Mutating a minibinder against a Chloroflexota FMN reductase-like protein

The target was the NADPH-dependent FMN reductase-like domain-containing protein from Chloroflexota.

Target sequence: MANQEIKIVGFAGSLRDSSVNRLLLRSAINLAPAHMLIEELYIHDVPLYNGDIEDQGPPQSVIAFKEAVASSDGLLIVSPEYNHGIPAVTKNLIDWASRRLSHPGNVLDGKPVSIMTIAGGASGLGTYVQPQIRQVLVYPGALVMPNGDIGISGGMTNFDETGHLKDDIAISKVKQNLLSFYEWIVRLNN

Starting minibinder sequence: MDKERIREMWERISRLRRILRILRRLMRENSGSDNKDSAEIREMYEAVRARYRRVKRELRRMLRGQ

Backbone model:
């Protein structure tokens, strides 16, 4: 019984250099269980979805993003909640990922997904955005881990001066989400 | 004449069928428990089943169009 190595790709749904969501993603990379490797995706050059762009052939940034998702065993989405909804960056990446006619096709079809949210206030629990992200992922065929989404309040106060998670509750939530995600992926492969 | 597209559609159908088997098994394992896990698994099952049926219809149309 060999442990299965799981390769995850992830993105933070924010383009800010000082994004708390990017810090959480990087903390998840460090806290991943044995045999789970998480790689942060480069998303800065992915343009806003436009059918004219798709018709001319998707740019290399879109192709690279989609190929990384396609070759992974799972996708980790760390997203803020803006106006009780899905941020433009998060939605845009999902839209491109789902495009059936652009190479390499719909990379969400059958893809295991996990969701994390963080914000400064109590809304960081992601009460509104998490079910919305689930909805737009399930329709194109993603296999979103059931009952495992996590939300973290407190924003930057969760991190030390080096950008690592220091809050014991936040660390525990991230570890549990990633362990559950590992188990979800293994179940889906059997 | 699009043999590679038909092959890709067949592979997609096979993958969706496998996923449906897995989700059906998970629904069975959660039977008797009325929790969020059961509802979320059922919602995914229904979405995957609808997609599977659509892809099968599309393949059928492509085969008739030969």
């Amino acid at each position: 019984m060999a442990n299965q190595e799981i390769k995850i790709v992830g993105f933070a749904g924010s383009l800010r250099d000082s994004s708390v969501n990017r810090l959480l993603l990087r903390s998840a990379i460090n806290l991943a269980p044995a045999h789970m490797l998480i790689e942060e995706l480069y998303i800065h050059d992915v343009p806003l979805y436009n059918g004219d762009i798709e018709d001319q052939g998707p740019p290399q940034s879109v192709i690279a993003f989609k190929e990384a998702v396609a070759s992974s065993d799972g996708l980790l989405i760390v997203s803020p909640e803006y106006n009780h909804g899905i941020p433009a960056v998060t939605k845009n990446l999902i839209d491109w990922a789902s495009r059936r006619l652009s190479h390499p096709g719909n990379v969400l079809d059958g893809k295991p997904v996990s969701i994390m949210t963080i914000a400064g206030g109590a809304s960081g629990l992601g009460t509104y955005v998490q079910p919305q992200i689930r909805q737009v992922l399930v329709y194109p065929g993603a296999l979103v881990m059931p009952n495992g989404d996590i939300g973290i309040s407190g924003g930057m106060t969760n991190f030390d001066e080096t950008g690592h998670l220091k809050d014991d509750i936040a660390i525990s939530k991230v570890k549990q989400n990633l362990l559950s995600f590992y188990e979800w992926i293994v179940r889906l492969n059997n | 004449m699009d043999k590679e597209r038909i092959r890709e559609m067949w592979e997609r159908i096979s993958r969706l069928r496998r996923i449906l088997r897995i989700l059906r098994r998970l629904m069975r394992e959660n039977s008797g428990s009325d929790n969020k896990d059961s509802a979320e698994i059922r919602e995914m099952y229904e979405a995957v089943r609808a997609r599977y049926r659509r892809v099968k219809r599309e393949l059928r149309r492509m085969l008739r169009g030969q």

Nothing was measured in the laboratory: all structures and effects on binding were computed.

1. The first mutant combined R15P, R25N, L26F and E40R, and it ranked far worse than the starting design. It could not be placed reliably on the target, so only the old contacts offered clues. Binder Glu40, in helix 2, had formed a salt bridge with target Arg134, and an arginine there would set positive charges side by side. Proline at position 15 probably also disturbed helix 1, since it lacks the backbone NH needed for helical hydrogen bonding. The starting sequence remained the working design.

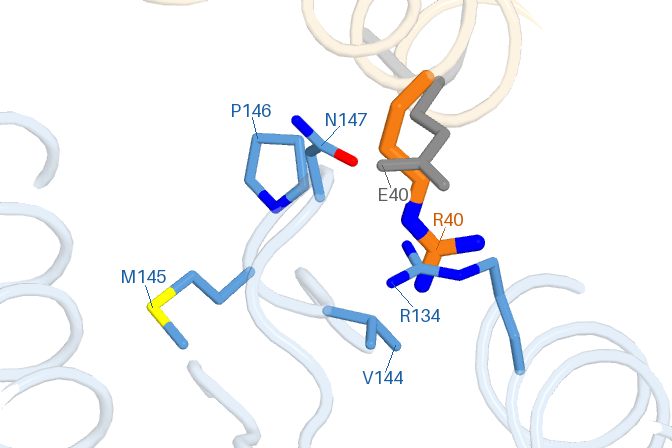
E40R overlaid on the earlier design's pose, with the old side chain in gray, the new one in orange, and target residues including Arg134, Pro146 and Asn147 in blue. These views use one predicted model apiece and draw its polar contacts as dashes; the text counts only contacts that most of the models share.

2. With I22Y and E43D, the predicted effect was strongly negative, and no dependable binding arrangement emerged. Binder Ile22, in helix 1, had rested against target Leu188, whereas Glu43, in helix 2, only grazed target Val138. A rigid tyrosine ring may have fitted poorly beside Leu188, and aspartate favors helices less than glutamate does.

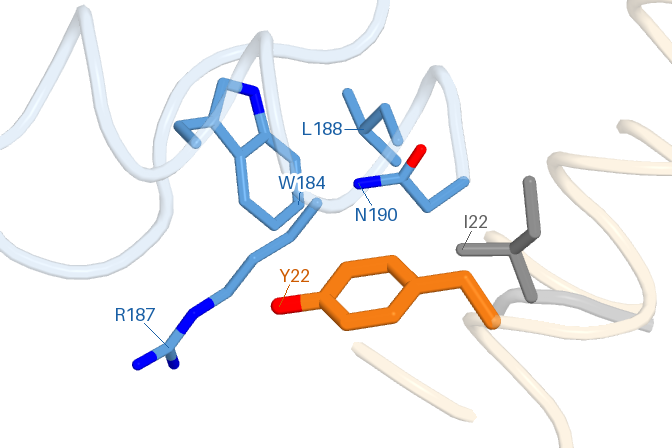
I22Y beside target Trp184, Arg187, Leu188 and Asn190.

3. The mutations R12L, L16M, L26I and K36E were predicted to impair binding, and they left the binder's placement uncertain. Leucine could not keep the salt bridge from binder Arg12 to target Asp109. Binder Leu26 had lain against target Trp184 and Arg187, and isoleucine, which branches closer to the backbone, may have matched that surface less well.

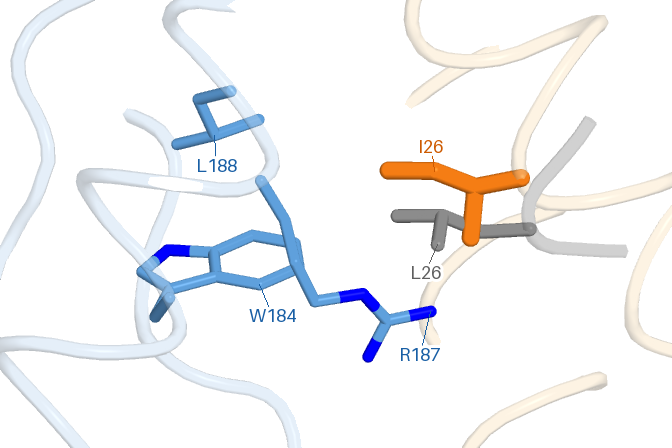
L26I beside target Trp184, Arg187 and Leu188.

4. Pairing M44N with R51W in helix 2 gave a mutant that ranked much worse and had no credible complex. Binder Met44 had nestled among target Val138, Leu143, Val144 and Trp184, a hydrophobic patch that a short, polar asparagine would cover poorly. Binder Arg51 had hydrogen-bonded to the backbone of target Tyr139 and Pro140, which tryptophan was unlikely to reproduce. Either loss could have explained the result.

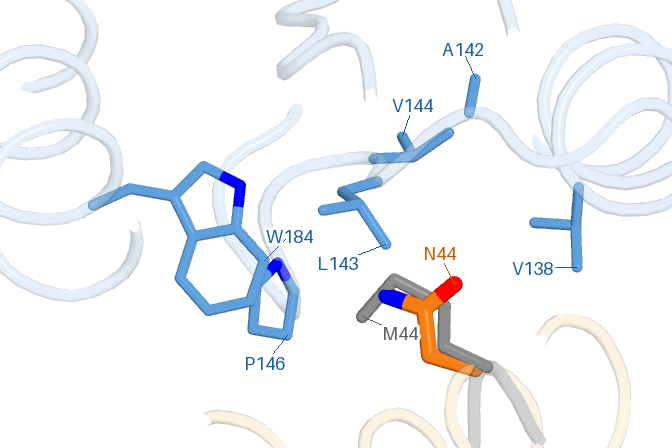
M44N superimposed on the earlier pose, near target Val138, Leu143, Val144 and Trp184.

5. After D37A and V55R, both in helix 2, the modelled interaction became much stronger. Binder Val55 had made no lasting contact, but the longer, positive Arg55 reached target Asp109 to form a salt bridge. Binder Ala37 still touched target Asn147, though without aspartate's hydrogen bond. Elsewhere, binder Arg15 settled against target Gly110, while binder Arg12 lost its bridge to Asp109 and binder Arg51 its bond to the target Tyr139 backbone. The new charge pair and alanine's preference for helices may both have helped. This mutant became the working design.

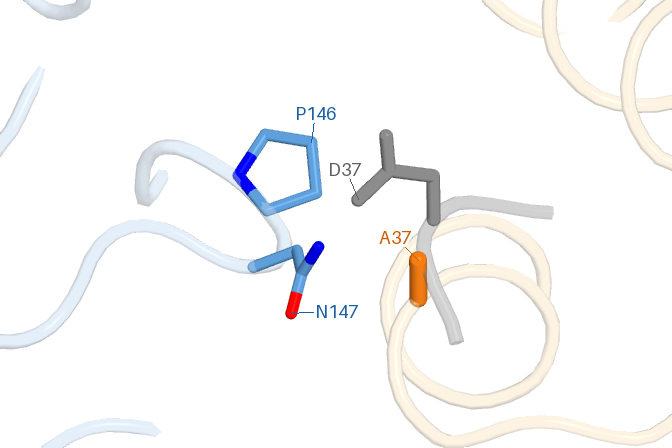
D37A next to target Pro146 and Asn147.

6. R15H and E29W, in helix 1, had a large negative predicted effect, with no trustworthy pose to inspect. Binder Arg15 had hydrogen-bonded to the backbone of target Gly110, and binder Glu29 had paired with target Arg187. Histidine has less reach than arginine, and tryptophan put a bulky, neutral ring where a complementary charge had been. Their separate costs were unknown.

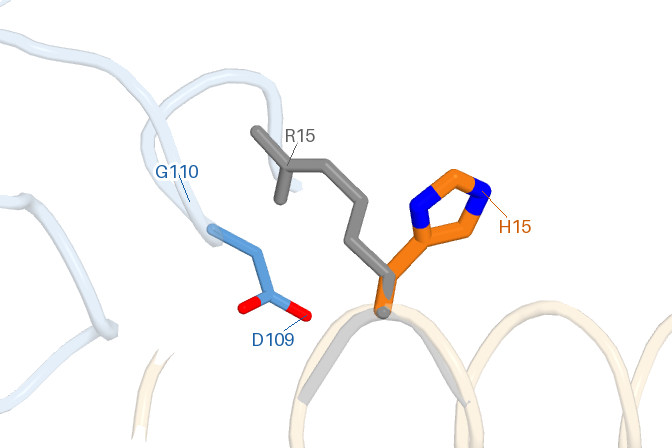
R15H laid over the earlier pose, beside target Asp109 and Gly110.

7. The combination R12N, I22K, L26F and E40Q was predicted to improve binding. Binder Asn12 hydrogen-bonded to target Asp109, which Arg12 had no longer held. Binder Lys22 kept contact with target Leu188 and added a hydrogen bond to its backbone, illustrating how lysine offers both a hydrocarbon stem and a polar tip. Binder Phe26 spread across target Trp184, Arg187 and Leu188. Binder Gln40 gave up the salt bridge to target Arg134 but lay against that residue and Pro146, so the bridge appeared dispensable. All four mutations were carried forward, although none could be credited alone.

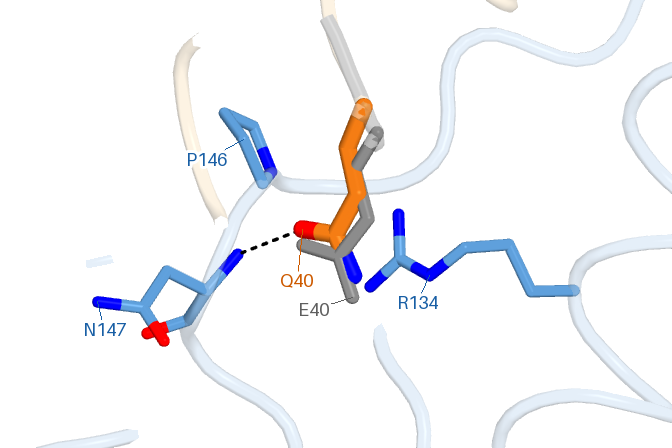
E40Q among target Arg134, Pro146 and Asn147.

8. A mutant carrying R25F and R51Q ranked far worse than the new working design, and its position on the target was unresolved. Binder Arg25 had only skimmed target Arg187 and Asn190, while binder Arg51 had bonded to the backbone of target Tyr139 and Pro140 and leaned on the proline. Shortening residue 51 may have loosened that grip, and a largely exposed phenylalanine at 25 may have added to the cost.

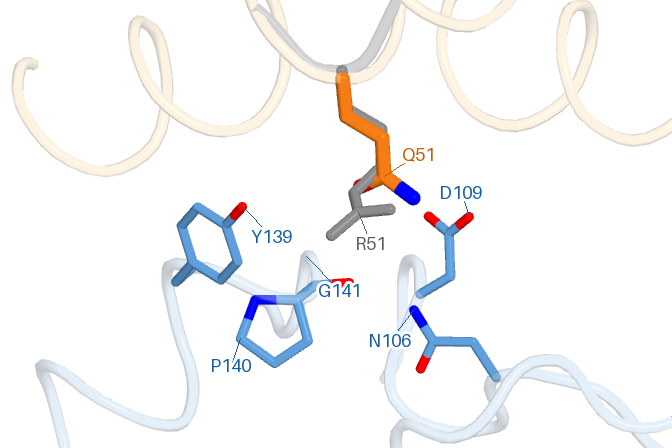
R51Q overlaid on the earlier pose, near target Asp109, Tyr139 and Pro140.

9. The modelled interface deteriorated with E29L and E58S. Binder Glu29 and Glu58 had formed salt bridges with target Arg187 and Arg100, respectively. Leu29 merely brushed Arg187, and Ser58 had no consistent partner. Binder Asn12 also lost its hydrogen bond to target Asp109. Removing the acids that complemented these arginines was the likely cause.

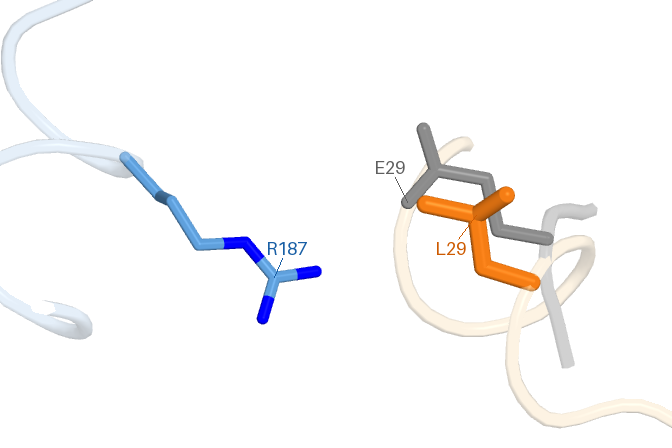
E29L beside target Arg187.

10. R15M and L16H, adjacent in helix 1, strengthened the modelled interaction. Binder Met15 traded arginine's salt bridge with target Asp109 for close contact with Asp109 and Gly110. Binder His16 lay against Asp109 and hydrogen-bonded to it, where leucine had hardly reached it. Binder Arg51 meanwhile gained a salt bridge to the same aspartate. The target loop thus kept a positive partner while apparently becoming more snugly enclosed. Both mutations entered the working design.

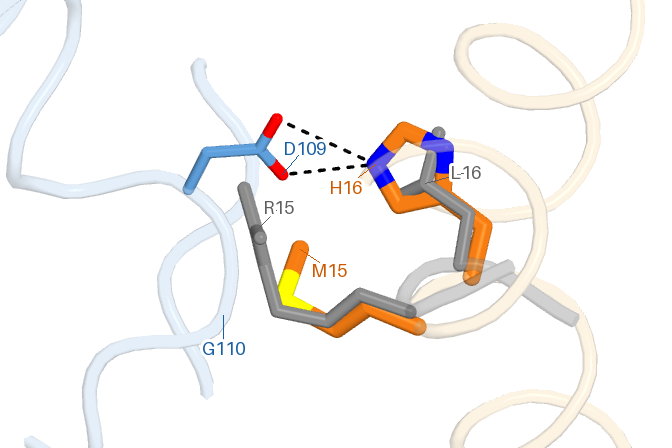
R15M and L16H beside target Asp109 and Gly110.

11. With M15F, E29Q, K36Y and E58D, the modelled interaction became much weaker. Binder Phe15 touched target Gly110 but no longer Asp109, and binder Tyr36 made only glancing contacts. Binder Gln29 held target Arg187 by a hydrogen bond in place of a salt bridge. Binder Asp58 lost target Arg100 despite keeping its charge, perhaps because it was too short. Hydrogen bonds from binder Asn12, Gln40 and Arg51 also disappeared, suggesting that the disturbance spread beyond the mutated sites.

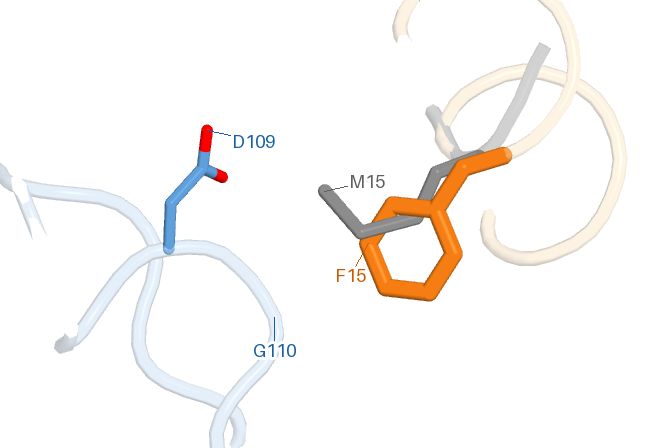
M15F next to target Asp109 and Gly110.

12. N12L, I41L, M44Q and R51H were predicted to impair binding severely, and the binder shifted on the target. Its Gln44 hydrogen-bonded to the backbone of target Ala142 but abandoned methionine's hydrophobic contacts. Its His51 and Leu12 rested on target Tyr139 without their predecessors' polar bonds, while Leu41 still met target Pro146. New contacts, including a salt bridge from binder Glu11 to target Arg100, evidently did not compensate. As in mutant 4, positions 44 and 51 changed together, so their effects could not be separated.

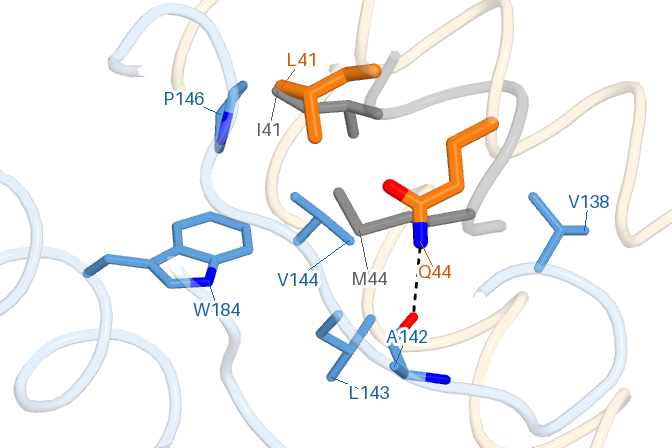
M44Q and I41L near target Val138, Ala142, Leu143, Pro146 and Trp184.

13. V48I and G65S left the ranking essentially unchanged. In helix 2, binder Ile48 made fuller contact with target Leu143 than valine had and also reached Gly141, while binder Ser65 had no stable contact. The extra packing brought no evident gain, for reasons the contacts did not reveal, and neither mutation was kept.

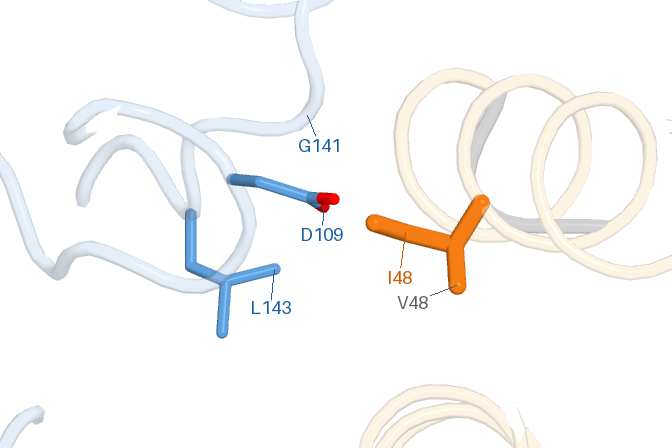
V48I near target Asp109, Gly141 and Leu143.

14. The predicted effect of A37D with R51Q was negative. Binder Gln51 preserved the hydrogen bonds to the backbone of target Tyr139 and Pro140, but lost the salt bridge to Asp109 and the packing against Pro140. This suggested that arginine's charge and length mattered beyond hydrogen bonding. Binder Asp37 sat closer against target Pro146 and Asn147, yet restoring it may also have carried a cost.

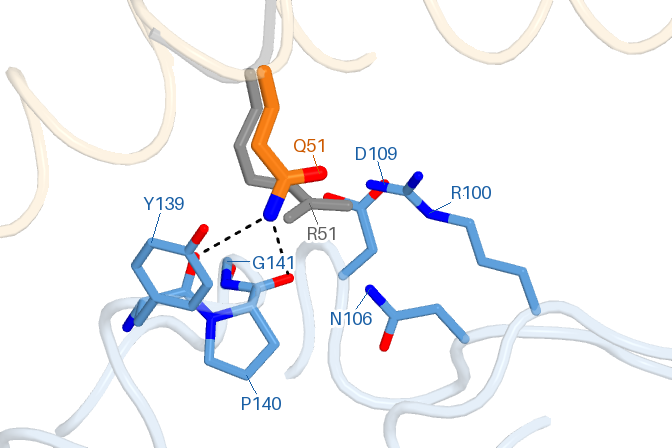
R51Q with target residues including Asp109, Tyr139 and Pro140.

15. E43A together with V48I was predicted to be about neutral. Binder Ile48 again met target Gly141 and Leu143, and binder Ala43 stayed at the fringe of target Val138, as glutamate had. Position 43 seemed not to need its charge, and the working design stayed as it was.

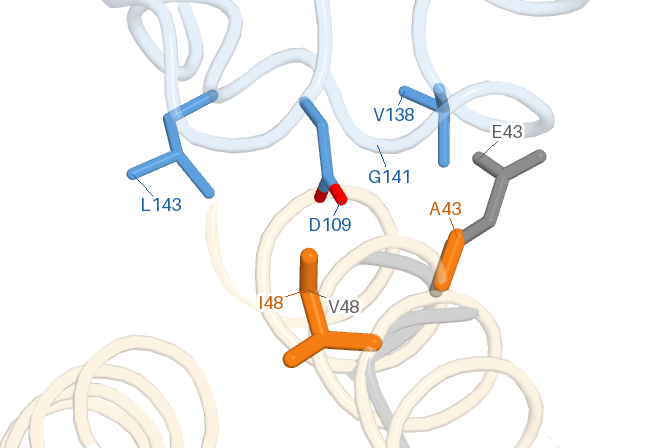
V48I and E43A with target Asp109, Val138, Gly141 and Leu143.

16. Combining K36E with V48I made no appreciable difference to the modelled interaction. Binder Ile48 repeated its contacts, and residue 36 scarcely reached target Asn147 with either charge, which probably explained why the reversal was tolerated. Neither mutation was adopted.

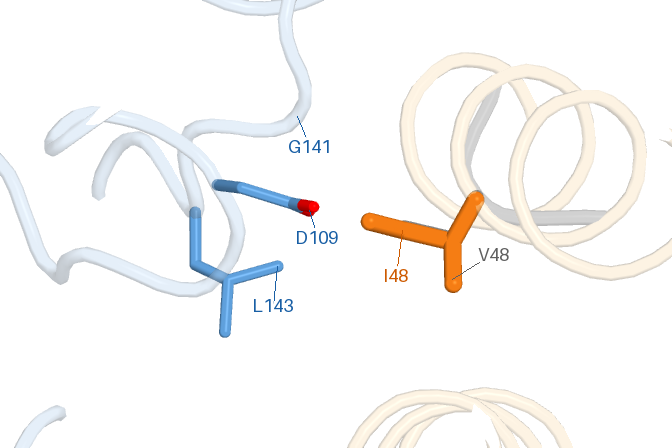
V48I alongside target Asp109, Gly141 and Leu143.

The best design overall was mutant 10, which carried R12N, R15M, L16H, I22K, L26F, D37A, E40Q and V55R. It ranked far better than the start, and its interface was predicted with confidence.

Final sequence: MDKERIREMWENISMHRRILRKLRRFMRENSGSDNKASAQIREMYEAVRARYRRRKRELRRMLRGQ

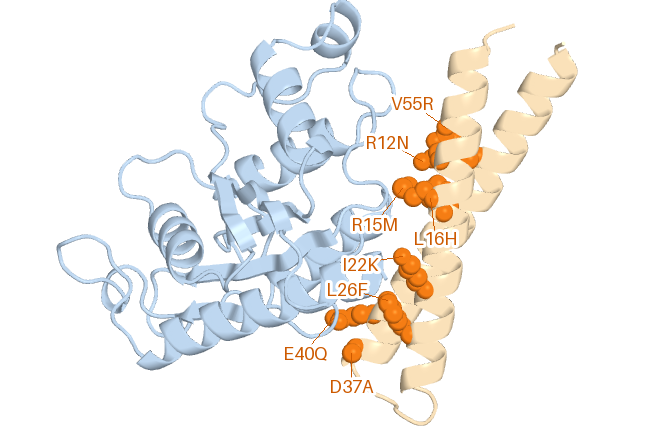
The whole final complex, with the target in pale blue, the binder in pale orange, and side chains that differ from the start as orange spheres.

The predictions favored a hydrophobic center, with binder Met44 on target Val138, Leu143, Val144 and Trp184, flanked by binder Ile19, Phe26, Ile41 and Ala47. Around target Asp109, they favored hydrogen-bonding side chains at binder positions 12 and 16, a flexible methionine at 15, and an arginine at 51 that also held the target backbone. Binder Lys22 and Gln40 likewise combined packing with bonds to the target backbone, and glutamates at 29 and 58 paired with target Arg187 and Arg100. Binder Ala37 and Arg55 arrived with the largest predicted gain, but Arg55 ended near the like-charged target Arg100 without its salt bridge, leaving its final role uncertain.

Because mutations always came in groups, the cautions were inferences too. Binder positions 36, 43 and 48 tolerated some changes without benefit. The predictions argued against a polar residue at 44, replacing Arg51, neutralizing Glu29, shortening Glu58, setting a positive charge opposite target Arg134, or putting proline within helix 1.